Researcher: The target is the toxin-binding domain of an Xre/MbcA/ParS-like antitoxin from Phyllobacteriaceae, and the binder is a nanobody.

Target: MTVRAETAVINSLKSSGFTLPEITRLVVSKRSLERRQQNREPLSATESDRALRLSRIHDHAVRVFGSAEKANRWLRKPSRALDGVVPLDLLASETGAHIVDSELHAIDHGMFA

Starting nanobody: QVQLQESGGGSVQPGGSLTLSCAASGYTDNILKTGWFRQAPGKENEGVAAISSASGSTTYADSVKGRFTISRDNAKDTVYLRMNSLKPEDTAIYYCASEVFDEDINGKVTYWGQGTQVTVSS

This is the structural model for those sequences.
Amino acid sequence: MTVRAETAVINSLKSSGFTLPEITRLVVSKRSLERRQQNREPLSATESDRALRLSRIHDHAVRVFGSAEKANRWLRKPSRALDGVVPLDLLASETGAHIVDSELHAIDHGMFA
Amino acid sequence: QVQLQESGGGSVQPGGSLTLSCAASGYTDNILKTGWFRQAPGKENEGVAAISSASGSTTYADSVKGRFTISRDNAKDTVYLRMNSLKPEDTAIYYCASEVFDEDINGKVTYWGQGTQVTVSS
């Protein structure tokens, strides 16, 4: 089953605190987004997966930190646990997203580990 | 950046009750989870109970389930461990620990209290 999200999902990402430059780096190029909006065309399957990836990671971070403000700060600052990598920069790939998701899990758990 | 002060320890007979307090001060807004650990003579440190700051969800060691209750007073930045039906096996130094999000490293750091003695003896 192929899932293609409407371009309106971009507004949802902005409401979550992602900037347009971040979205065009991580989800869909500026040129492609403009074309799809003009033509009322949905995002591609790959672009839709990237948008959903950002949404899932953001939702997880909000649950861990208790607020969107804290979650958005964490995503954009170098993390010592990630060897100085900015978590947002890892969201360009599924492997990087898994690393970010695992770190969020570790932050949320481990007191009795 | 965060200081923890335990209180409420003491001596009680088997079957007795005590309530431990862990008062946090400093930059407490970033506390993620607070818990109690204990160390009996000759034994390794053991997790007892923990409570999440965001969700309020709790975790207990099997050895204390049904007897101990952890709770949090958000207004006082204080976490409590109510210990009922105490047994000699509960004799230990009890430590409060908080996992705190440290924005300088963008990561988790653990702070420990100094400990409070609980003695359960006939």
């Amino acid at each position: 089953m192929t899932v293609r999200a409407e371009t309106a999902v971009i507004n949802s990402l902005k409401s979550s605190g992602f900037t347009l430059p971040e979205i065009t780096r991580l989800v869909v190029s500026k040129r492609s987004l403009e074309r799809r909006q003009q033509n009322r065309e949905p995002l591609s399957a790959t672009e839709s997966d990237r948008a959903l990836r950002l949404s899932r990671i953001h939702d997880h971070a909000v649950r861990v930190f208790g607020s969107a403000e804290k979650a958005n700060r964490w995503l954009r600052k170098p993390s010592r646990a990630l060897d100085g990598v900015v978590p947002l920069d890892l969201l360009a790939s599924e492997t990087g997203a898994h690393i970010v998701d695992s770190e969020l899990h570790a932050i949320d758990h481990g007191m009795f580990a | 950046q965060v200081q923890l002060q335990e209180s409420g320890g003491g001596s009680v007979q088997p079957g007795g009750s005590l309530t431990l307090s862990c008062a946090a001060s400093g930059y407490t807004d970033n506390i993620l989870k607070t818990g109690w650990f204990r160390q009996a003579p000759g034994k390794e440190n053991e997790g007892v109970a923990a409570i999440s700051s965001a969700s309020g969800s709790t975790t207990y060691a099997d050895s204390v389930k049904g007897r101990f209750t952890i709770s949090r007073d958000n207004a006082k930045d204080t976490v409590y461990l109510r210990m009922n039906s105490l047994k000699p096996e509960d004799t230990a130094i009890y430590y409060c620990a908080s996992e705190v999000f440290d924005e300088d490293i963008n990561g988790k750091v653990t702070y420990w209290g100094q400990g409070t003695q609980v003695t359960v003896s006939s």

Where is the site?

Modeller: It spans helices bearing target Phe65, Trp74 and Ile107, a loop from Lys77 to Arg80, and the tail containing Met111 and Phe112. Numbering is sequential along each chain. Mutated residues belong to the nanobody, and their contact partners to the target. All structures and outcomes here are model predictions, untested by experiment.

Researcher: In CDR3, Glu99 lies against target Met111, while Asp104 has no stable partner. Does Glu99Leu/Asp104Glu improve, impair or maintain binding?

Modeller: It likely maintains it, so the start remains the running best. Leu99 meets Phe112 instead and Glu104 stays free. Losses elsewhere may offset any hydrophobic gain.

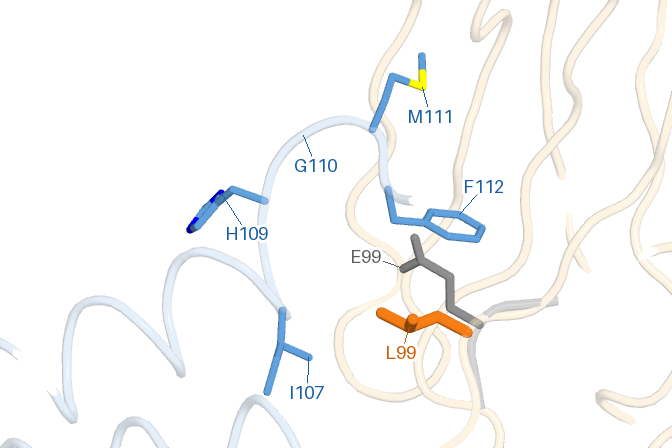
Glu99Leu near target Met111 and Phe112, with the old side chain gray, the new one orange and target residues blue. Only one of the repeated predictions is pictured each time, with dashes for its possible hydrogen bonds; the text follows the consensus of the predictions, so the two can differ.

Researcher: Ala50 in CDR2 touches target Met111 and Phe112; Glu103 in CDR3 forms salt bridges with Arg73 and Lys77. Is binding preserved, improved or reduced after Ala50Leu/Glu103His?

Modeller: Reduced, by prediction, with no reliable placement of the nanobody. Crowding or lost charge pairing could be responsible.

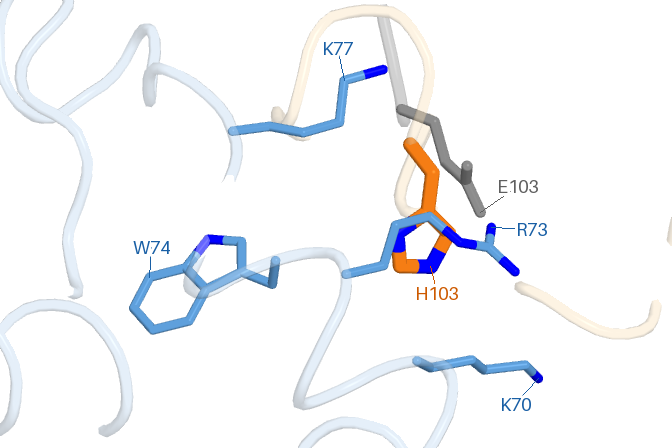
Glu103His near target Arg73 and Lys77.

Researcher: Val109 in CDR3 makes no lasting contact. How does Val109Thr compare with the running best?

Modeller: It probably matches it. Threonine is similar in size and also finds no partner.

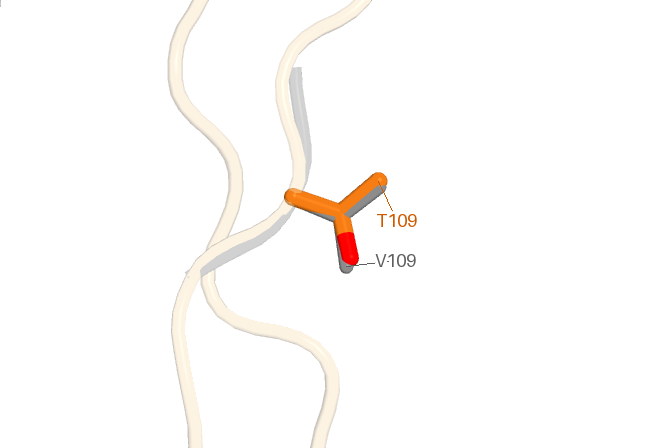
Val109Thr, with no target residue close enough to draw.

Researcher: Verdict on Glu99Met, replacing the glutamate beside target Met111?

Modeller: Neutral in the prediction. Met99 reaches Ile107 and Phe112, but the nanobody shifts, apparently trading old contacts for new ones.

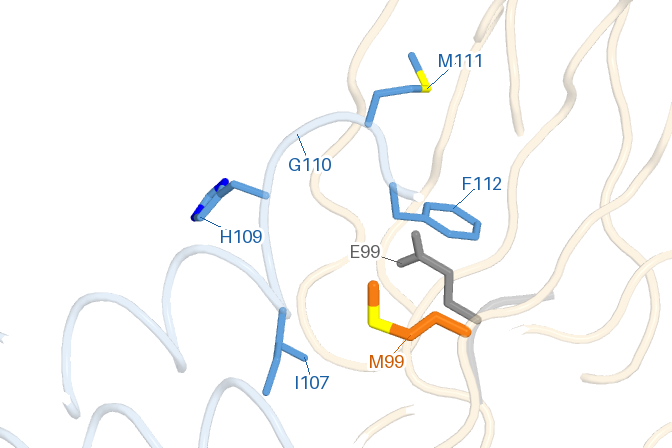
Glu99Met near target Ile107, Met111 and Phe112.

Researcher: Lys108 in CDR3 hydrogen-bonds to the backbone of target Ala106 and touches Ile107. Any binding penalty from Lys108Pro?

Modeller: None; it is a predicted bonus and becomes the running best. Pro108 keeps Ile107 but loses the hydrogen bond. The contacts don't explain the gain, though proline may stiffen the loop in a useful shape.

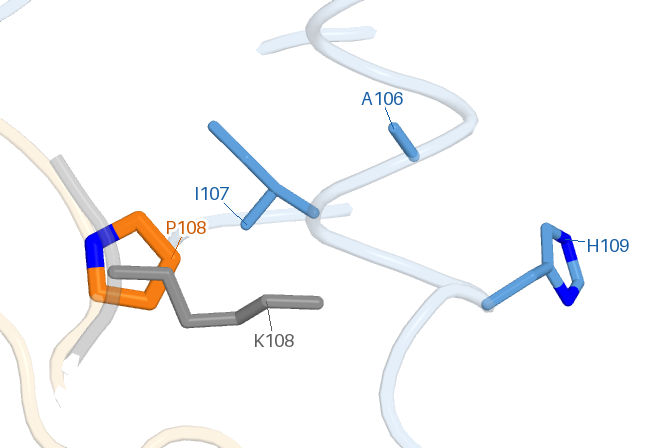
Lys108Pro near target Ala106 and Ile107.

Researcher: Leu32 in CDR1 rests on target Phe65, and Glu99 on Met111. What do you estimate for Leu32Val/Glu99Pro?

Modeller: It likely impairs binding severely. Val32 touches Ile107 instead, while Pro99 keeps Met111. Valine may be too short for Phe65, or proline may distort CDR3.

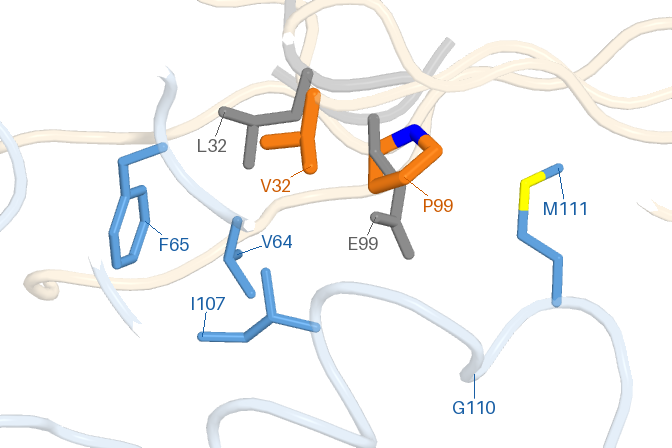
Leu32Val/Glu99Pro near target Phe65, Ile107 and Met111.

Researcher: Ala54 in CDR2 grazes target Arg63 and Gly66; Phe101 in CDR3 sits against Phe65 and Trp74. How does binding fare after Ala54Ser/Phe101Glu?

Modeller: It is predicted to fall sharply. The nanobody shifts, Ser54 hydrogen-bonds to the Val64 and Gly66 backbones, and Glu101 loses Trp74. A charge on that aromatic patch is a plausible cause, though the mutations aren't separated.

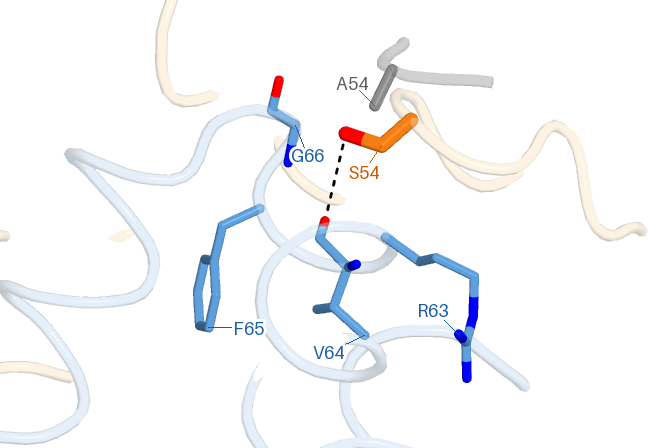
Ala54Ser near target Arg63, Val64 and Gly66.

Researcher: Leu32 contacts target Phe65, and Ala97 in CDR3 just brushes Met111. How does Leu32Gln/Ala97Phe compare?

Modeller: It probably falls far below the running best, and no dependable binding geometry emerges. Either polarity beside Phe65 or bulk near Met111 could be to blame.

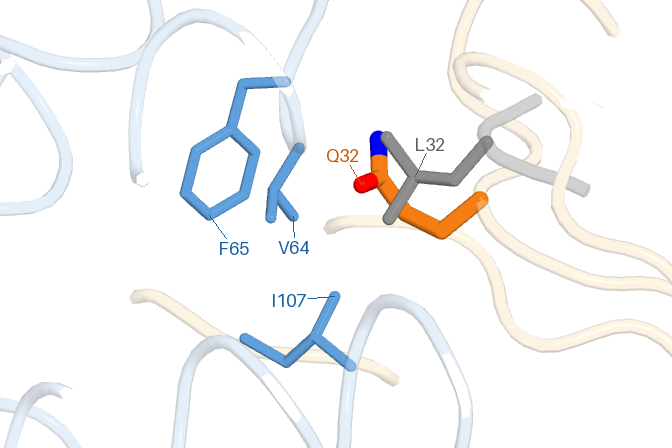
Leu32Gln near target Val64, Phe65 and Ile107.

Researcher: Ala50 touches target Phe112. Asn106 in CDR3 hydrogen-bonds with the Trp74 and Lys77 backbones and touches Pro78. Verdict on Ala50Lys/Asn106Gly?

Modeller: Strongly detrimental, as modelled. Lys50 adds a hydrogen bond to the Gly110 backbone, but Gly106 holds nothing, and nanobody Ile105 loses its backbone bond to target Arg80. That edge of CDR3 may have lost its anchor.

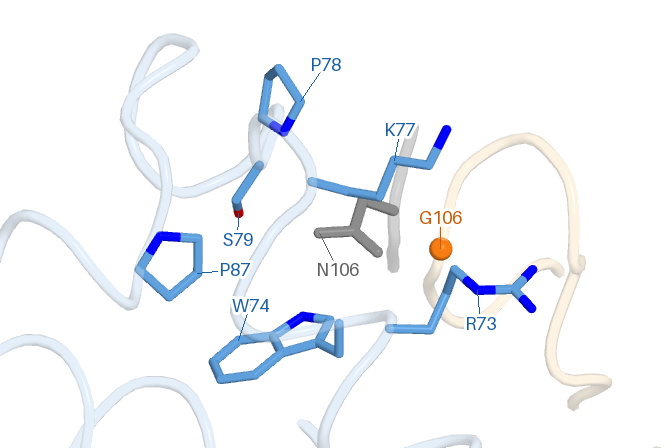
Asn106Gly near target Trp74, Lys77 and Pro78.

Researcher: Ser98 in CDR3 skims target Met111, and Asn106 has those backbone bonds. Any penalty from Ser98Met/Asn106Arg?

Modeller: Yes, a large predicted one, with no trustworthy complex. Arginine may be too long for asparagine's niche, though Met98 could contribute.

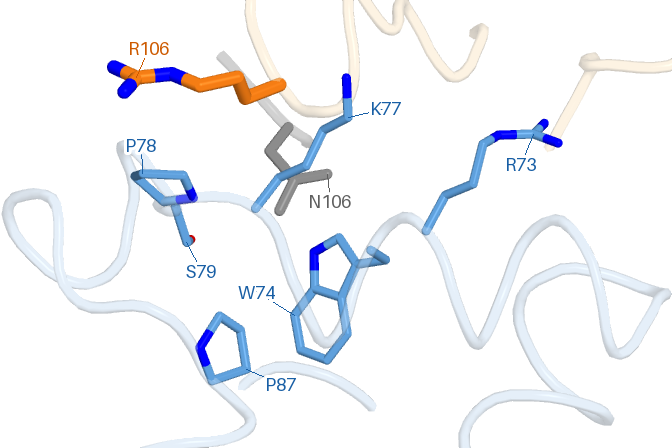
Asn106Arg near target Arg73, Trp74 and Lys77.

Researcher: Val109 still has no partner. What does Val109Thr do alongside Pro108?

Modeller: It likely maintains binding. Thr109 stays off the target, and nanobody Phe37 regains contact with target Phe112 without evident benefit.

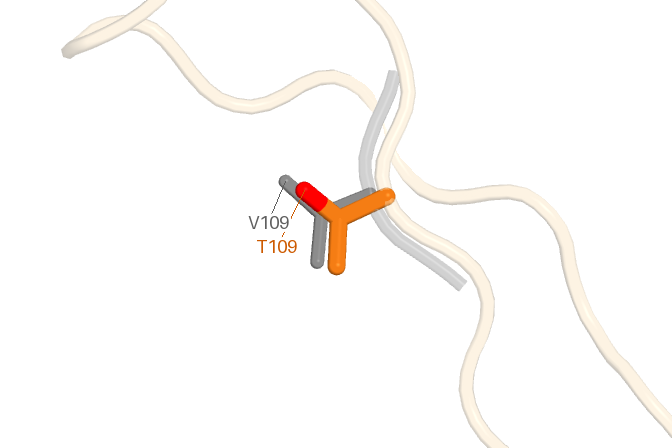
Val109Thr, with no target residue within drawing range.

Researcher: Phe101Gly removes the ring lying against target Phe65 and Trp74. What happens to binding?

Modeller: It is expected to drop. Gly101 holds neither residue, suggesting that covering this aromatic patch matters.

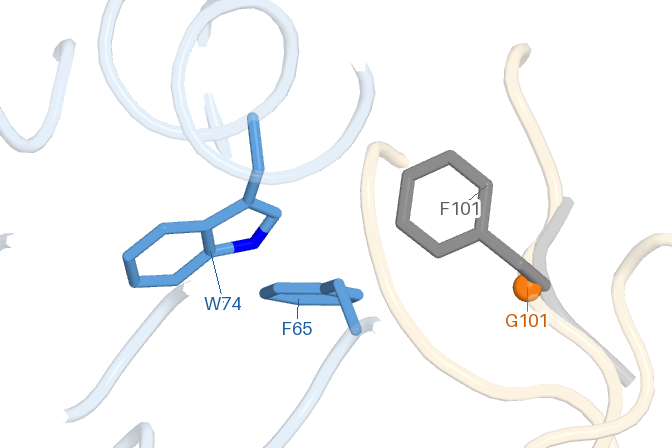
Phe101Gly near target Phe65 and Trp74.

Researcher: Gly35 in CDR1 only just reaches target Met111. How does Gly35Trp compare with the running best?

Modeller: It probably does far worse. Trp35 presses against Gly110 and Met111, while nanobody Lys33 and Glu99 lose Met111. The ring seems to fill space the target's tail needs.

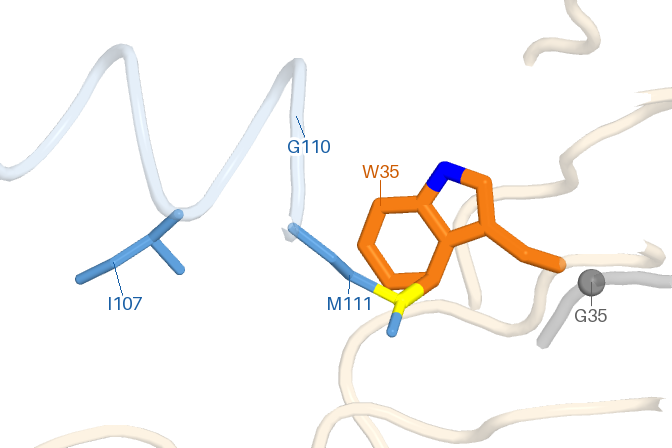
Gly35Trp near target Gly110 and Met111.

Researcher: Verdict on Asn106Met alone, at the residue bonded to target Trp74 and Lys77?

Modeller: Predicted to be highly detrimental, with no settled placement. Like glycine and arginine, methionine lacks the short amide that probably suits this stretch of backbone.

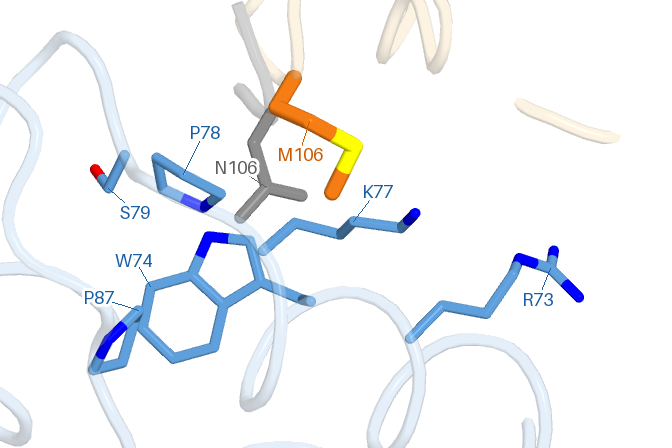
Asn106Met near target Trp74, Lys77 and Pro78.

Researcher: Thr34 in CDR1 has only glancing contact with target Met111. Any penalty from Thr34Arg?

Modeller: None is predicted, and no bonus either. Arg34 is equally marginal, so it may point away from the interface.

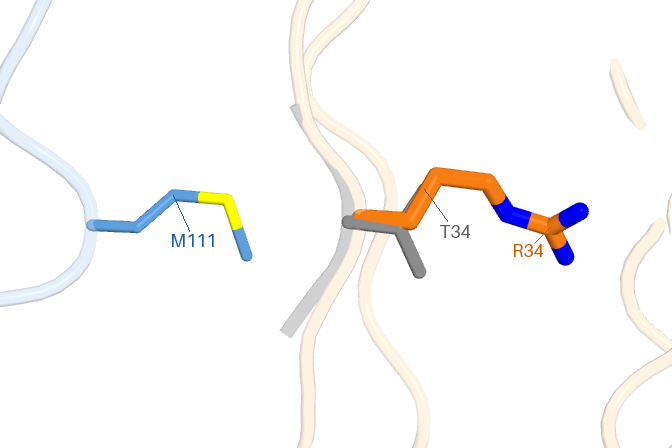
Thr34Arg near target Met111.

Researcher: What is your estimate for Leu32Ser, at the leucine against target Phe65?

Modeller: It likely impairs binding greatly. Ser32 has no stable contact, and nanobody Pro108 loses target Ile107. Together with the valine and glutamine variants, this suggests a need for leucine's hydrophobic reach.

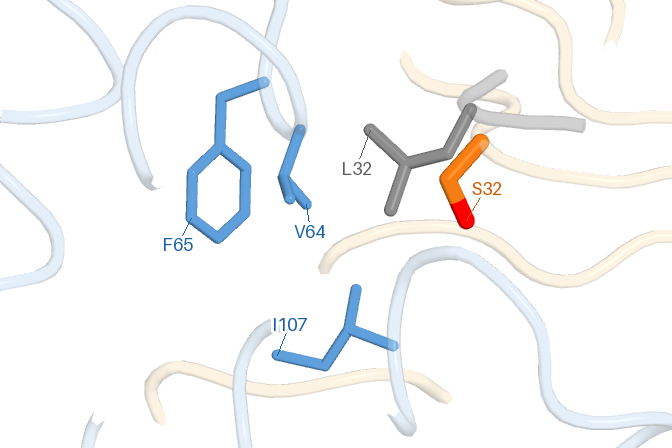
Leu32Ser near target Phe65 and Ile107.

Researcher: Ser55 in CDR2 has no consistent partner. Where does Ser55Asp leave binding?

Modeller: Preserved, by prediction. Asp55 also stays unpaired, and small contact changes along the target's tail seem to matter little.

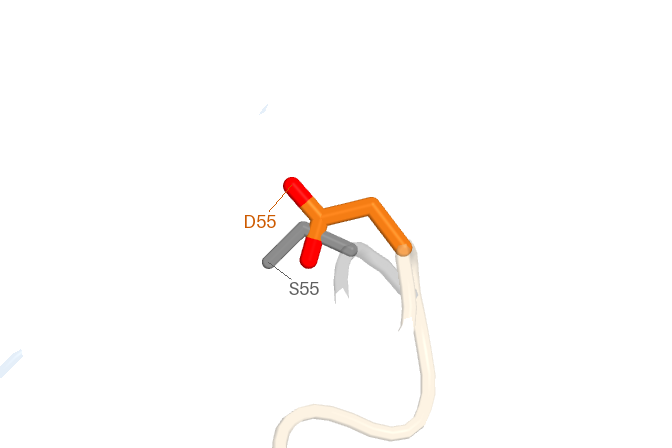
Ser55Asp, with no target residue near enough to show.

Researcher: Phe101 contacts target Phe65 and Trp74, and Glu103 now forms a salt bridge with just Arg73. How does Phe101Trp/Glu103Tyr compare?

Modeller: It probably outperforms the running best, and replaces it. The nanobody shifts: Trp101 keeps both aromatic partners and adds Ile107, while Tyr103 lies against Phe65, Lys70 and Arg73. Nanobody Asp29 regains a salt bridge with target Lys70. Broader coverage by the rings may outweigh the lost bridge to Arg73, but neither mutation can be credited alone.

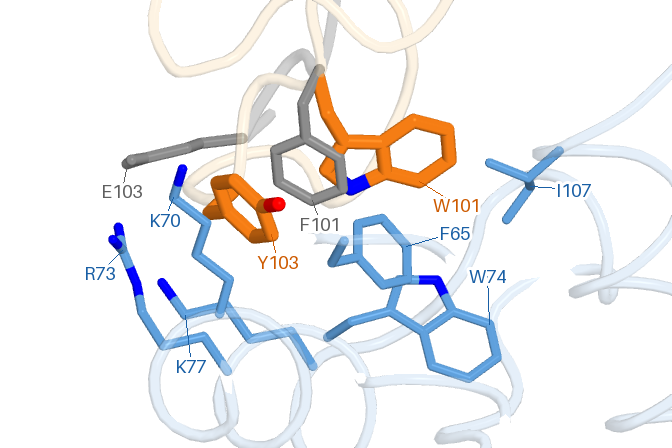
Phe101Trp/Glu103Tyr near target Phe65, Lys70, Arg73, Trp74 and Ile107.

Researcher: Which design is best overall?

Modeller: The one carrying Phe101Trp/Glu103Tyr/Lys108Pro. It is predicted to be far better than the start, with moderate confidence in its interface.

Final nanobody: QVQLQESGGGSVQPGGSLTLSCAASGYTDNILKTGWFRQAPGKENEGVAAISSASGSTTYADSVKGRFTISRDNAKDTVYLRMNSLKPEDTAIYYCASEVWDYDINGPVTYWGQGTQVTVSS

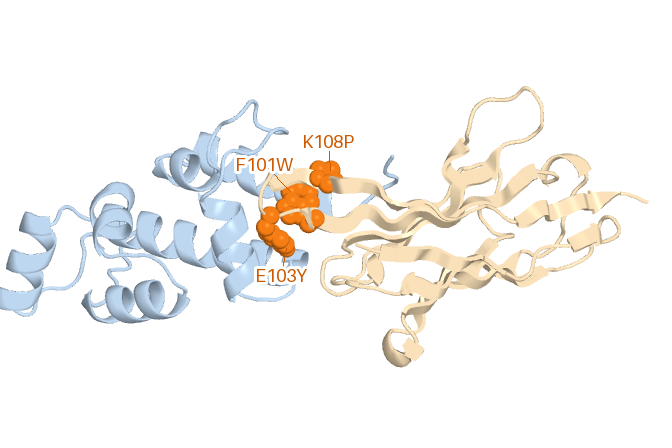
The final complex, with the target pale blue, the nanobody pale orange and side chains that differ from the start as orange spheres.

Researcher: So what does this target want from a binder?

Modeller: The predictions favor hydrophobic cover over target Phe65, Trp74 and Ile107, supplied by nanobody Leu32 and a large aromatic at 101, best as Trp101 paired with Tyr103. They favor the short amide of Asn106 against the backbone of target Trp74 and Lys77, and proline at nanobody position 108. In the final model, nanobody Asp29 and Asp104 pair with target Lys70 and Lys77, nanobody Lys33 bonds to the target backbone around Ile107, and nanobody Phe37 and Ala50 support target Met111 and Phe112.

Changes at nanobody positions 34, 55 and 109, or leucine or methionine at 99, bring no predicted gain. The predictions argue against shortening Leu32 or making it polar, removing the ring at 101, replacing Asn106, and putting bulk at position 35, where the target's tail appears to need room.